Side-chain edits to a minibinder against a YbjN domain-containing protein

This site on a YbjN domain-containing protein from Actinomycetaceae mixes nonpolar side chains, on strands and helices, with loops rich in aspartate and glutamate. The chemical problem was to fit an 87-residue minibinder to a surface where greasy patches, exposed backbone and negative charges lie close together. All structures and binding effects described here, however plausible, were computed rather than measured.

Target sequence: MSAPFAVPNDDQTPYPITFDRLLKAFSDKNFQVEQVSEGRVAGAMFDTTPFLIMLDTSNRFITIRAMWAADIPLASSTQQVFAAADSWNREMYFPTVYSMPDEDGNLQVCADFSIDAIAGISNDQLSENIDAGISTGLKAIEYMKQAAEQTLGWTDPRK

Starting binder: FRNDRWTAENIAIILRALIKWLLARGASDEEAFDTLASFARKMIRKPENKTPEELLERIRRLARSPRADPRESRIFARIYERLAAER

Backbone model:
């Protein structure tokens, strides 16, 4: 029948987020995304960087997560990686940068851009936040790559 | 910025992050298996995927990593076995 909530006829009035609405916002930008978990998680690639786009089960928090992994043993690089992530997080509103070991003990970096849509989100807000999530995620990953090059002797294999 | 095609390397990064997310939020082993296998199968079967064997090999490596969480390793082993048999 109709949506469970009123949909505004303009692009500036906030209304509740749903996963379908999130996917449509990406589709309206002509971005190719793949559903990874039906109704909750999608994935995409931007500038060779993988992203996850997630909506929590309460339809409140949208997370746009950029990811990077490298053959850098994390046990021997922890101080340098923590310092780089801390430096970014102290100076930037978003995304939040953090690291973890992968299954081989090597570096994985995540950069999370999260939007709290508890009061809804307008079409214009969603469009702008998607662009910001992708662009700042890419900048955060590039920052961490440059830190790895400068402090760990890592060479980007795509150079 | 540009919207790019998937690579097996980046799909493996996704799978590694996704299993941790699912288990942390209380998914059962079967729920995690179903979700991850469905996604991996879709990506292997895409007509534009020129390296489906590479993704299978990366899933095998996830299942066999000596430092991997044993629960995650068992789930990835099931995924590898299922998808390899389907080829």
């Amino acid at each position: 029948m109709s949506a469970p909530f009123a949909v505004p006829n303009d692009d500036q009035t906030p209304y509740p987020i749903t996963f379908d609405r999130l996917l449509k916002a990406f589709s309206d930008k002509n971005f190719q995304v793949e559903q990874v978990s039906e109704g909750r998680v999608a994935g995409a690639m931007f500038d060779t960087t993988p992203f996850l786009i997630m909506l929590d089960t309460s339809n409140r928090f949208i997370t746009i997560r950029a990811m990077w992994a490298a053959d850098i043993p994390l046990a021997s690089s922890t101080q340098q990686v923590f310092a780089a992530a801390d430096s970014w997080n102290r100076e930037m509103y978003f995304p939040t940068v953090y690291s973890m070991p992968d299954e081989d003990g090597n570096l994985q970096v995540c950069a999370d851009f999260s939007i709290d849509a508890i009061a809804g989100i307008s079409n214009d807000q969603l469009s702008e936040n998607i662009d910001a999530g992708i662009s700042t995620g890419l900048k955060a990953i590039e920052y961490m790559k440059q830190a790895a090059e400068q402090t760990l002797g890592w060479t980007d294999p795509r150079k | 910025f540009r919207n790019d095609r998937w690579t097996a390397e980046n799909i493996a990064i996704i799978l590694r992050a996704l299993i941790k997310w699912l288990l942390a939020r209380g998914a059962s082993d079967e729920e995690a298996f179903d979700t991850l296998a469905s996604f991996a199968r879709k990506m292997i079967r895409k007509p534009e995927n020129k390296t489906p064997e590479e993704l299978l090999e990366r899933i095998r490596r996830l299942a066999r990593s000596p430092r991997a969480d044993p629960r995650e390793s068992r789930i990835f082993a099931r995924i590898y076995e299922r998808l390899a048999a389907e080829r």

Each step was made from the best design so far and compared with it.

1. D4R left predicted binding unchanged. In the binder's N-terminal loop, Asp4 had rested against target Met45, Asp47 and Thr48 and hydrogen-bonded to the backbone of the latter two. Arginine kept only the contact with Asp47 and a backbone-to-backbone bond with Met45, which may have sufficed to hold the loop. The edit was not kept.

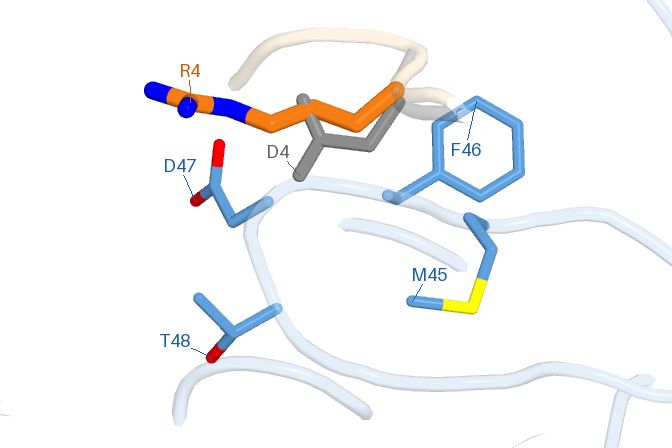
D4R beside target Met45, Phe46, Asp47 and Thr48, with the old side chain gray, the new one orange and target residues blue. Throughout, dashed lines are the polar contacts of just the one model drawn; only those that persist from model to model count as bonds in the text.

2. D69S was predicted to boost binding greatly. Binder Asp69, in a loop, had no stable contact with the target, whereas serine lay against target Glu103 and hydrogen-bonded through its backbone to Asp104. Removing a carboxylate near this acidic loop plausibly relieved repulsion. The binder also shifted, so that its Ile13 traded target Met67 for Met45 and its Trp6 bonded to the backbone of target Gln32. The edit was carried forward.

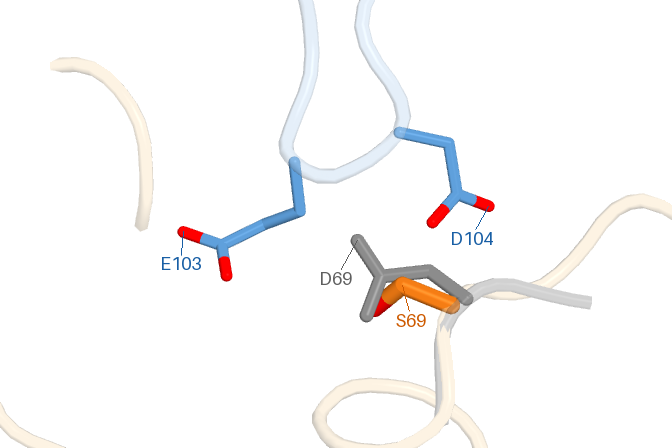
D69S near target Glu103 and Asp104, with the old binder laid onto the new pose.

3. R2K made no difference to predicted binding. At this binder loop position, arginine and lysine formed the same hydrogen bonds to target Asp47. Those bonds came from the binder's main chain, which probably explains the indifference to the side chain. Arg2 stayed.

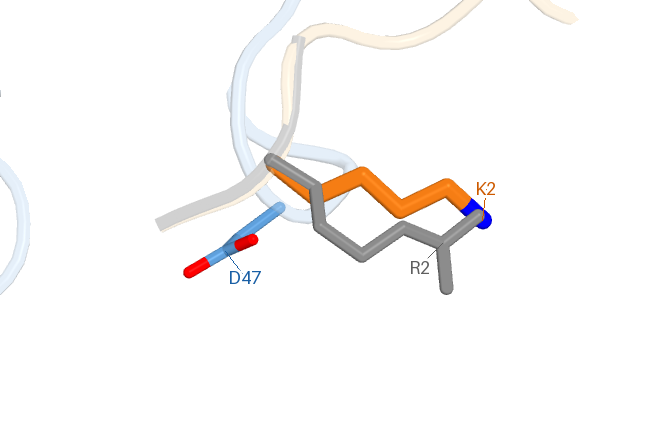
R2K next to target Asp47.

4. With F1Y+W21L, predicted binding was improved. At the binder's N-terminus, Tyr1 kept phenylalanine's place among target Phe31, Phe46, Ile134, Ser135 and Leu138 and added a hydrogen bond to Asp131. In binder helix 1, Trp21 had touched target Leu52 and Met54, while the smaller leucine met Met100 instead. Binder Arg25 gained a hydrogen bond to target Tyr98, and binder Lys42 lost its salt bridge to target Glu34. This step could not apportion the benefit, and both edits were kept.

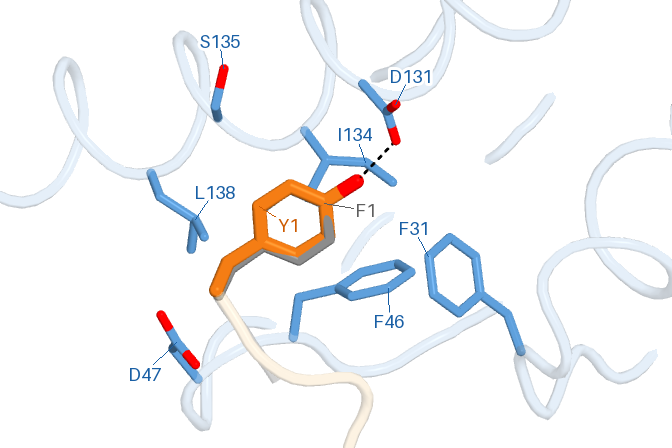
F1Y among target Phe31, Phe46, Asp131, Ile134, Ser135 and Leu138.

5. F39M+R67K was predicted to be harmless, with no gain. In binder helix 2, Phe39 had contacted target Gln35 and Val36, and methionine contacted Glu34 and Val36. Lysine at binder loop position 67 preserved arginine's salt bridge to target Asp71. Each replacement apparently did much the same job as the original, and neither was retained.

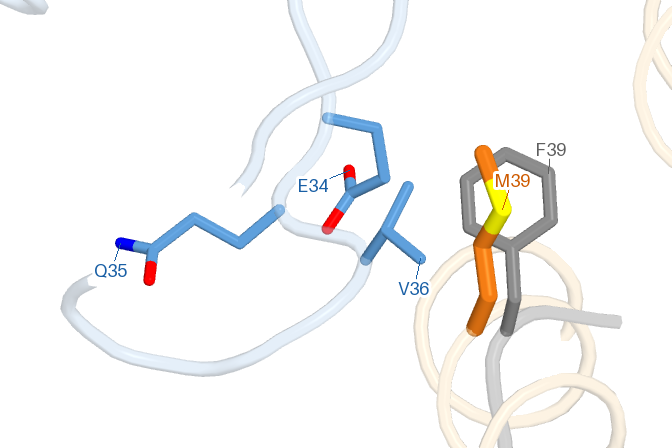
F39M alongside target Glu34, Gln35 and Val36.

6. R2Y+I14F outperformed the best design so far in silico. In binder helix 1, Ile14 had reached target Gly43 and Pro50; phenylalanine also covered Val36, Met45 and Leu52. Glycine leaves a low spot on a sheet, which a broad ring can fill. Binder Tyr2 simply maintained the backbone bonds to target Asp47. The contacts made Phe14 the likelier cause, although neither edit was tried alone. Both were carried forward.

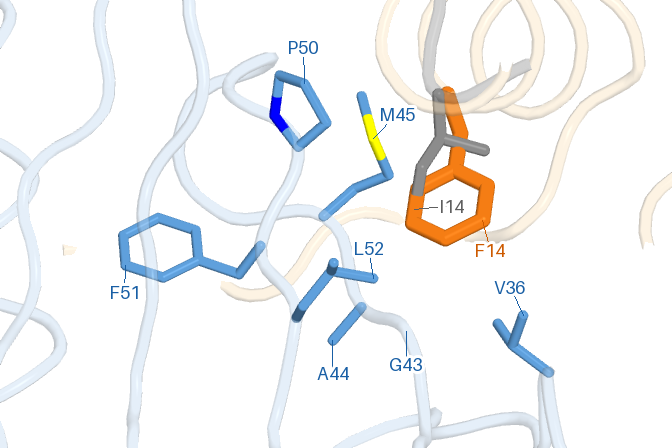
I14F over target Val36, Gly43, Met45, Pro50 and Leu52.

7. Predicted binding was unchanged by L18Y+K42L. Tyrosine at binder position 18, in helix 1, kept leucine's contact with target Leu52 and added Val36. In helix 2, binder Lys42 had hydrogen-bonded to the backbone of target Gln35, but leucine only grazed that strand. A gain and a loss may have cancelled, or neither mattered much. The pair was dropped.

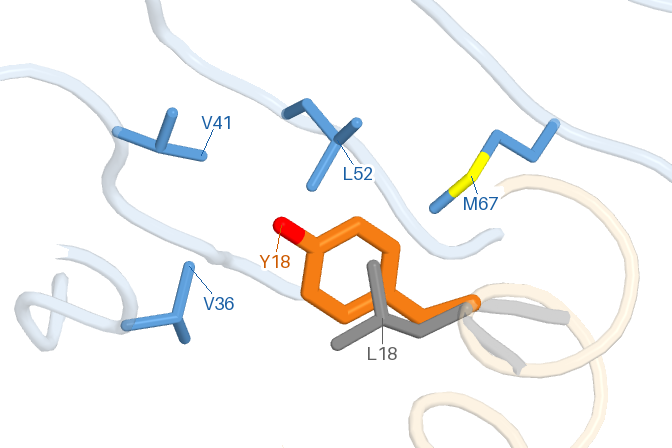
L18Y with target Val36, Val41, Leu52 and Met67.

8. A17T neither boosted nor diminished predicted binding. Alanine and threonine at this position in binder helix 1 both sat against target Pro50 and Met67, though binder Leu21 lost touch with Met67 after the edit. There seemed to be room for a small branched residue, but its hydroxyl found no target partner. Ala17 remained.

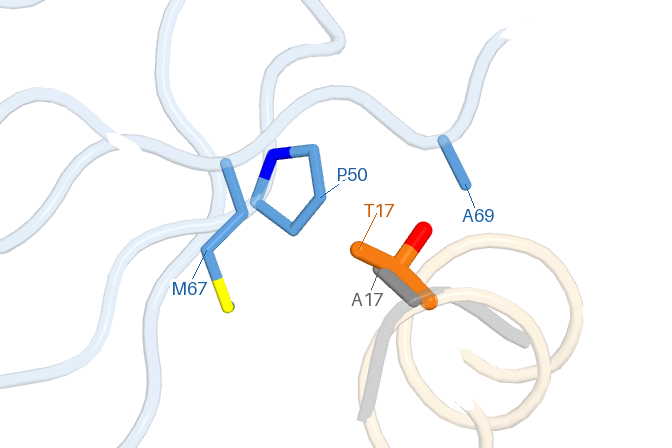
A17T facing target Pro50, Met67 and Ala69.

9. R16Y+N49D performed about as well as the best design so far in silico. Binder Arg16, in helix 1, had formed a salt bridge with target Asp71 and a hydrogen bond to the backbone of Ala69; tyrosine merely leaned on Ala69. Exposed polar pairs compete with water, so losing them may have cost little. Binder loop position 49 had no lasting target contact with either residue. Neither edit was kept.

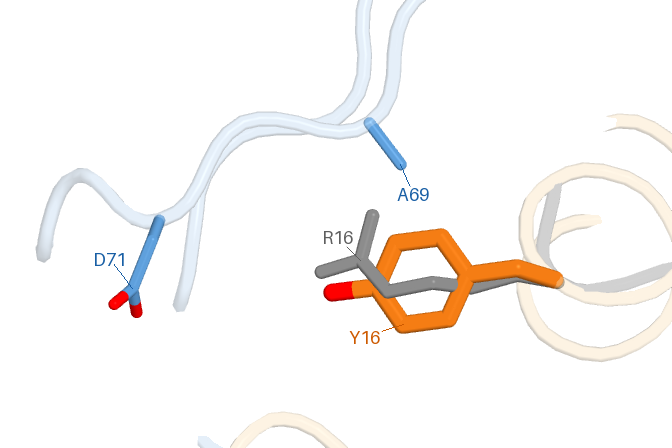
R16Y near target Ala69 and Asp71.

10. R67H was predicted to be harmless. Histidine in this binder loop still touched target Asp71, with a hydrogen bond replacing arginine's salt bridge. Together with the lysine in step 5, this suggested that several polar side chains could serve here. Arg67 was retained.

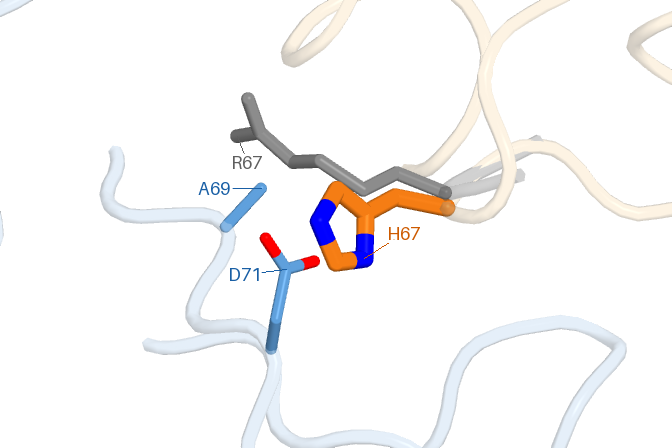
R67H beside target Ala69 and Asp71.

11. After Y1F+E72L, predicted binding stayed level. Binder Phe1 kept the nonpolar contacts of tyrosine but lost the hydrogen bond to target Asp131. In binder helix 4, leucine removed a negative charge close to target Asp102 and settled against Glu103, which also gained a salt bridge from binder Lys20. Losses elsewhere, including the bond from binder Arg16 to target Ala69, may have offset any benefit. The edits were set aside.

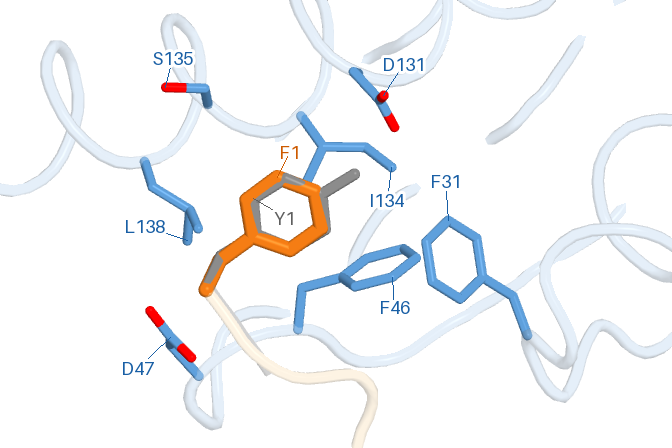
Y1F among target Phe31, Phe46, Asp131, Ile134 and Leu138.

12. Y1L+F14T was predicted to impair binding. Binder Tyr1 had engaged target Phe31, Phe46, Asp131, Ile134, Ser135 and Leu138, of which leucine reached only Ile134. Binder Thr14 just brushed target Met45 and Pro50, leaving much of the patch beneath the former ring uncovered. Binder Ala17 also lost contact with Pro50. Poorer nonpolar burial was the probable cause, though the share of each edit was unresolved. Both were discarded.

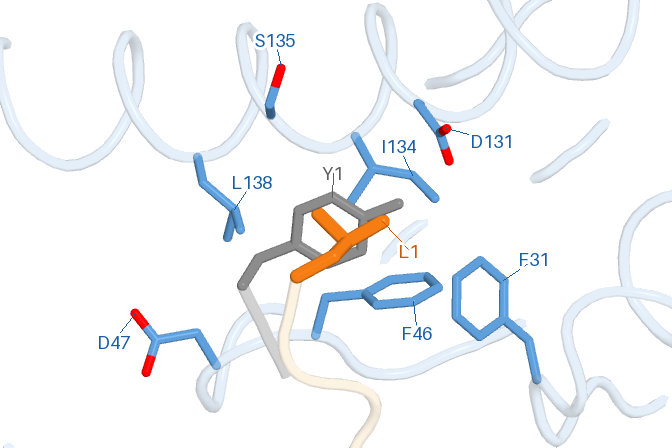
Y1L with target Phe31, Phe46, Asp131, Ile134 and Leu138.

13. Y1F alone left predicted binding unchanged. The binder's terminal ring again held its place against target Phe31, Phe46 and the neighbouring helix without bonding to Asp131. The ring therefore appeared to matter more than the hydroxyl. This hinted that W21L had contributed in step 4, although the surrounding sequence had since changed. Tyr1 stayed.

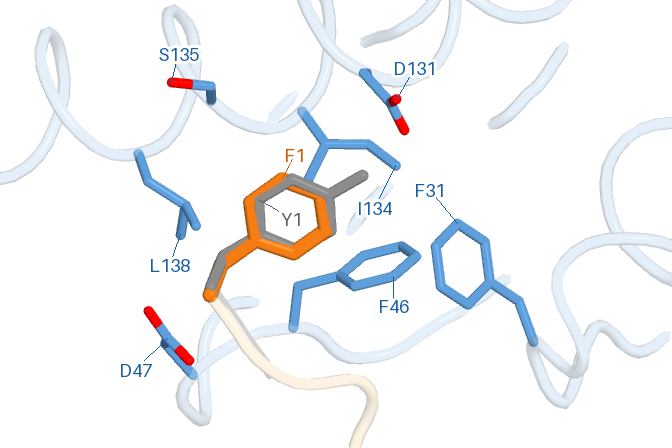
Y1F beside target Phe31, Phe46, Asp131, Ile134, Ser135 and Leu138.

14. K46N had no appreciable effect on predicted binding. Binder Lys46, in a loop, had formed a salt bridge with target Glu34, while the shorter, neutral asparagine made no persistent target contact. That ion pair seemed dispensable, perhaps because water solvates both charges well. The edit was not adopted.

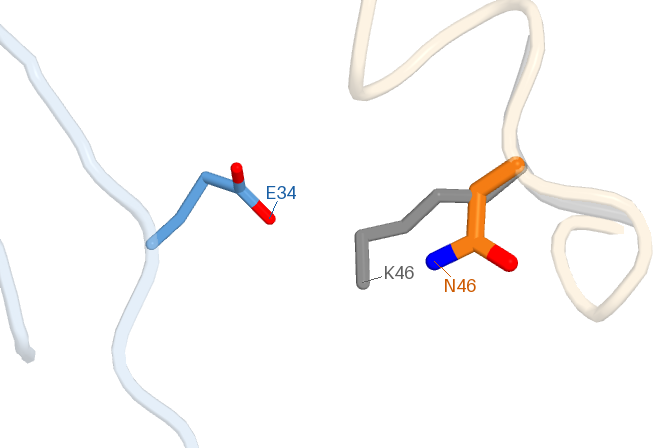
K46N near target Glu34.

15. R16Y+L23I was predicted to be neither helpful nor harmful. As in step 9, binder Tyr16 exchanged arginine's polar bonds to target Ala69 and Asp71 for simple contact with Ala69. Further along binder helix 1, Ile23 touched target Glu103 just as leucine had, consistent with their similar size and chemistry. Neither edit was carried forward.

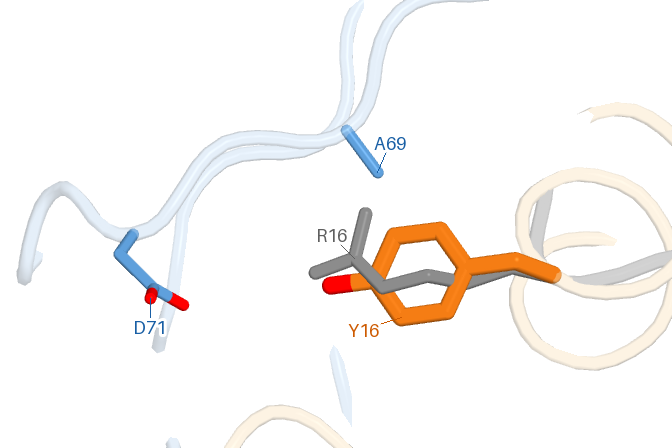
R16Y alongside target Ala69 and Asp71.

16. With K42R+K46R, predicted binding was unchanged. In binder helix 2, Arg42 lost lysine's bond to the backbone of target Gln35 and only skimmed the surface. Binder Arg46, in the following loop, preserved the salt bridge to target Glu34 and added a hydrogen bond to Gln32. Charge was conserved, and the rearranged bonds apparently counted for little overall. Both lysines stayed.

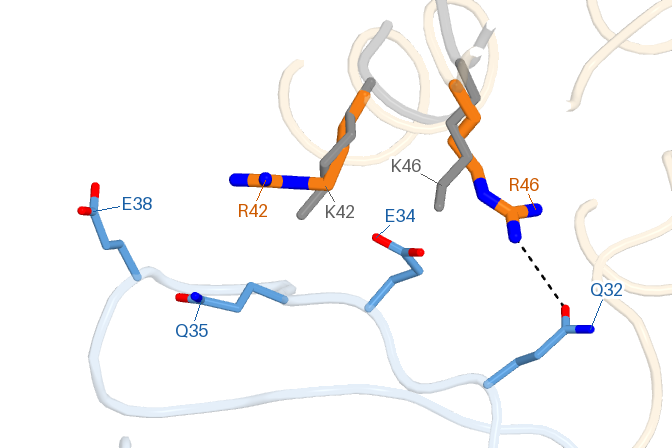
K42R+K46R with target Gln32, Glu34, Gln35 and Glu38.

The best design overall came from step 6 and carried F1Y+R2Y+I14F+W21L+D69S. It far outperformed the start in silico, and its interface was predicted with confidence.

Final binder: YYNDRWTAENIAIFLRALIKLLLARGASDEEAFDTLASFARKMIRKPENKTPEELLERIRRLARSPRASPRESRIFARIYERLAAER

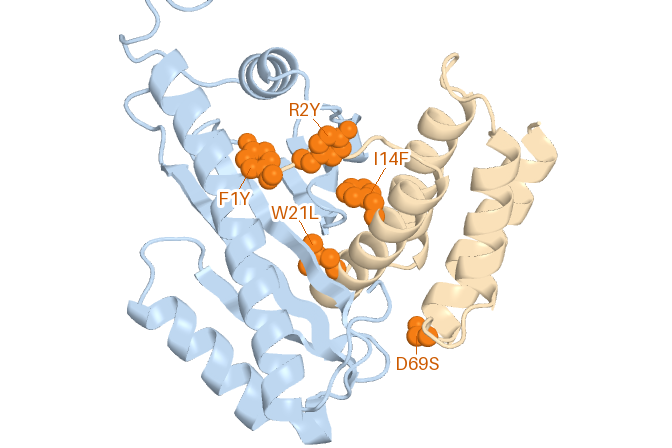
The whole final complex, with the target pale blue, the binder pale orange and side chains that differ from the start as orange spheres.

Against this target, the predictions favored an aromatic ring, phenylalanine or tyrosine, at binder position 1, among target Phe31, Phe46, Ile134 and Leu138. Binder residues 2 to 4 fastened the adjoining loop along target Met45 to Thr48, largely through hydrogen bonds involving backbone, while binder Trp6 lay across the nearby strands. In binder helix 1, the favored designs had Phe14 over target Val36, Gly43, Met45, Pro50 and Leu52, a small residue at 17, and Leu21 against target Met67 and Met100, although the edits at 14 and 21 were never isolated.

The clearest single preference was for small, neutral serine at binder position 69, next to target Glu103 and Asp104. The salt bridges from binder positions 16, 46 and 67 appeared replaceable. What the predictions disfavored was aspartate at 69, facing that acidic loop, and replacing the rings at 1 and 14 together with smaller side chains.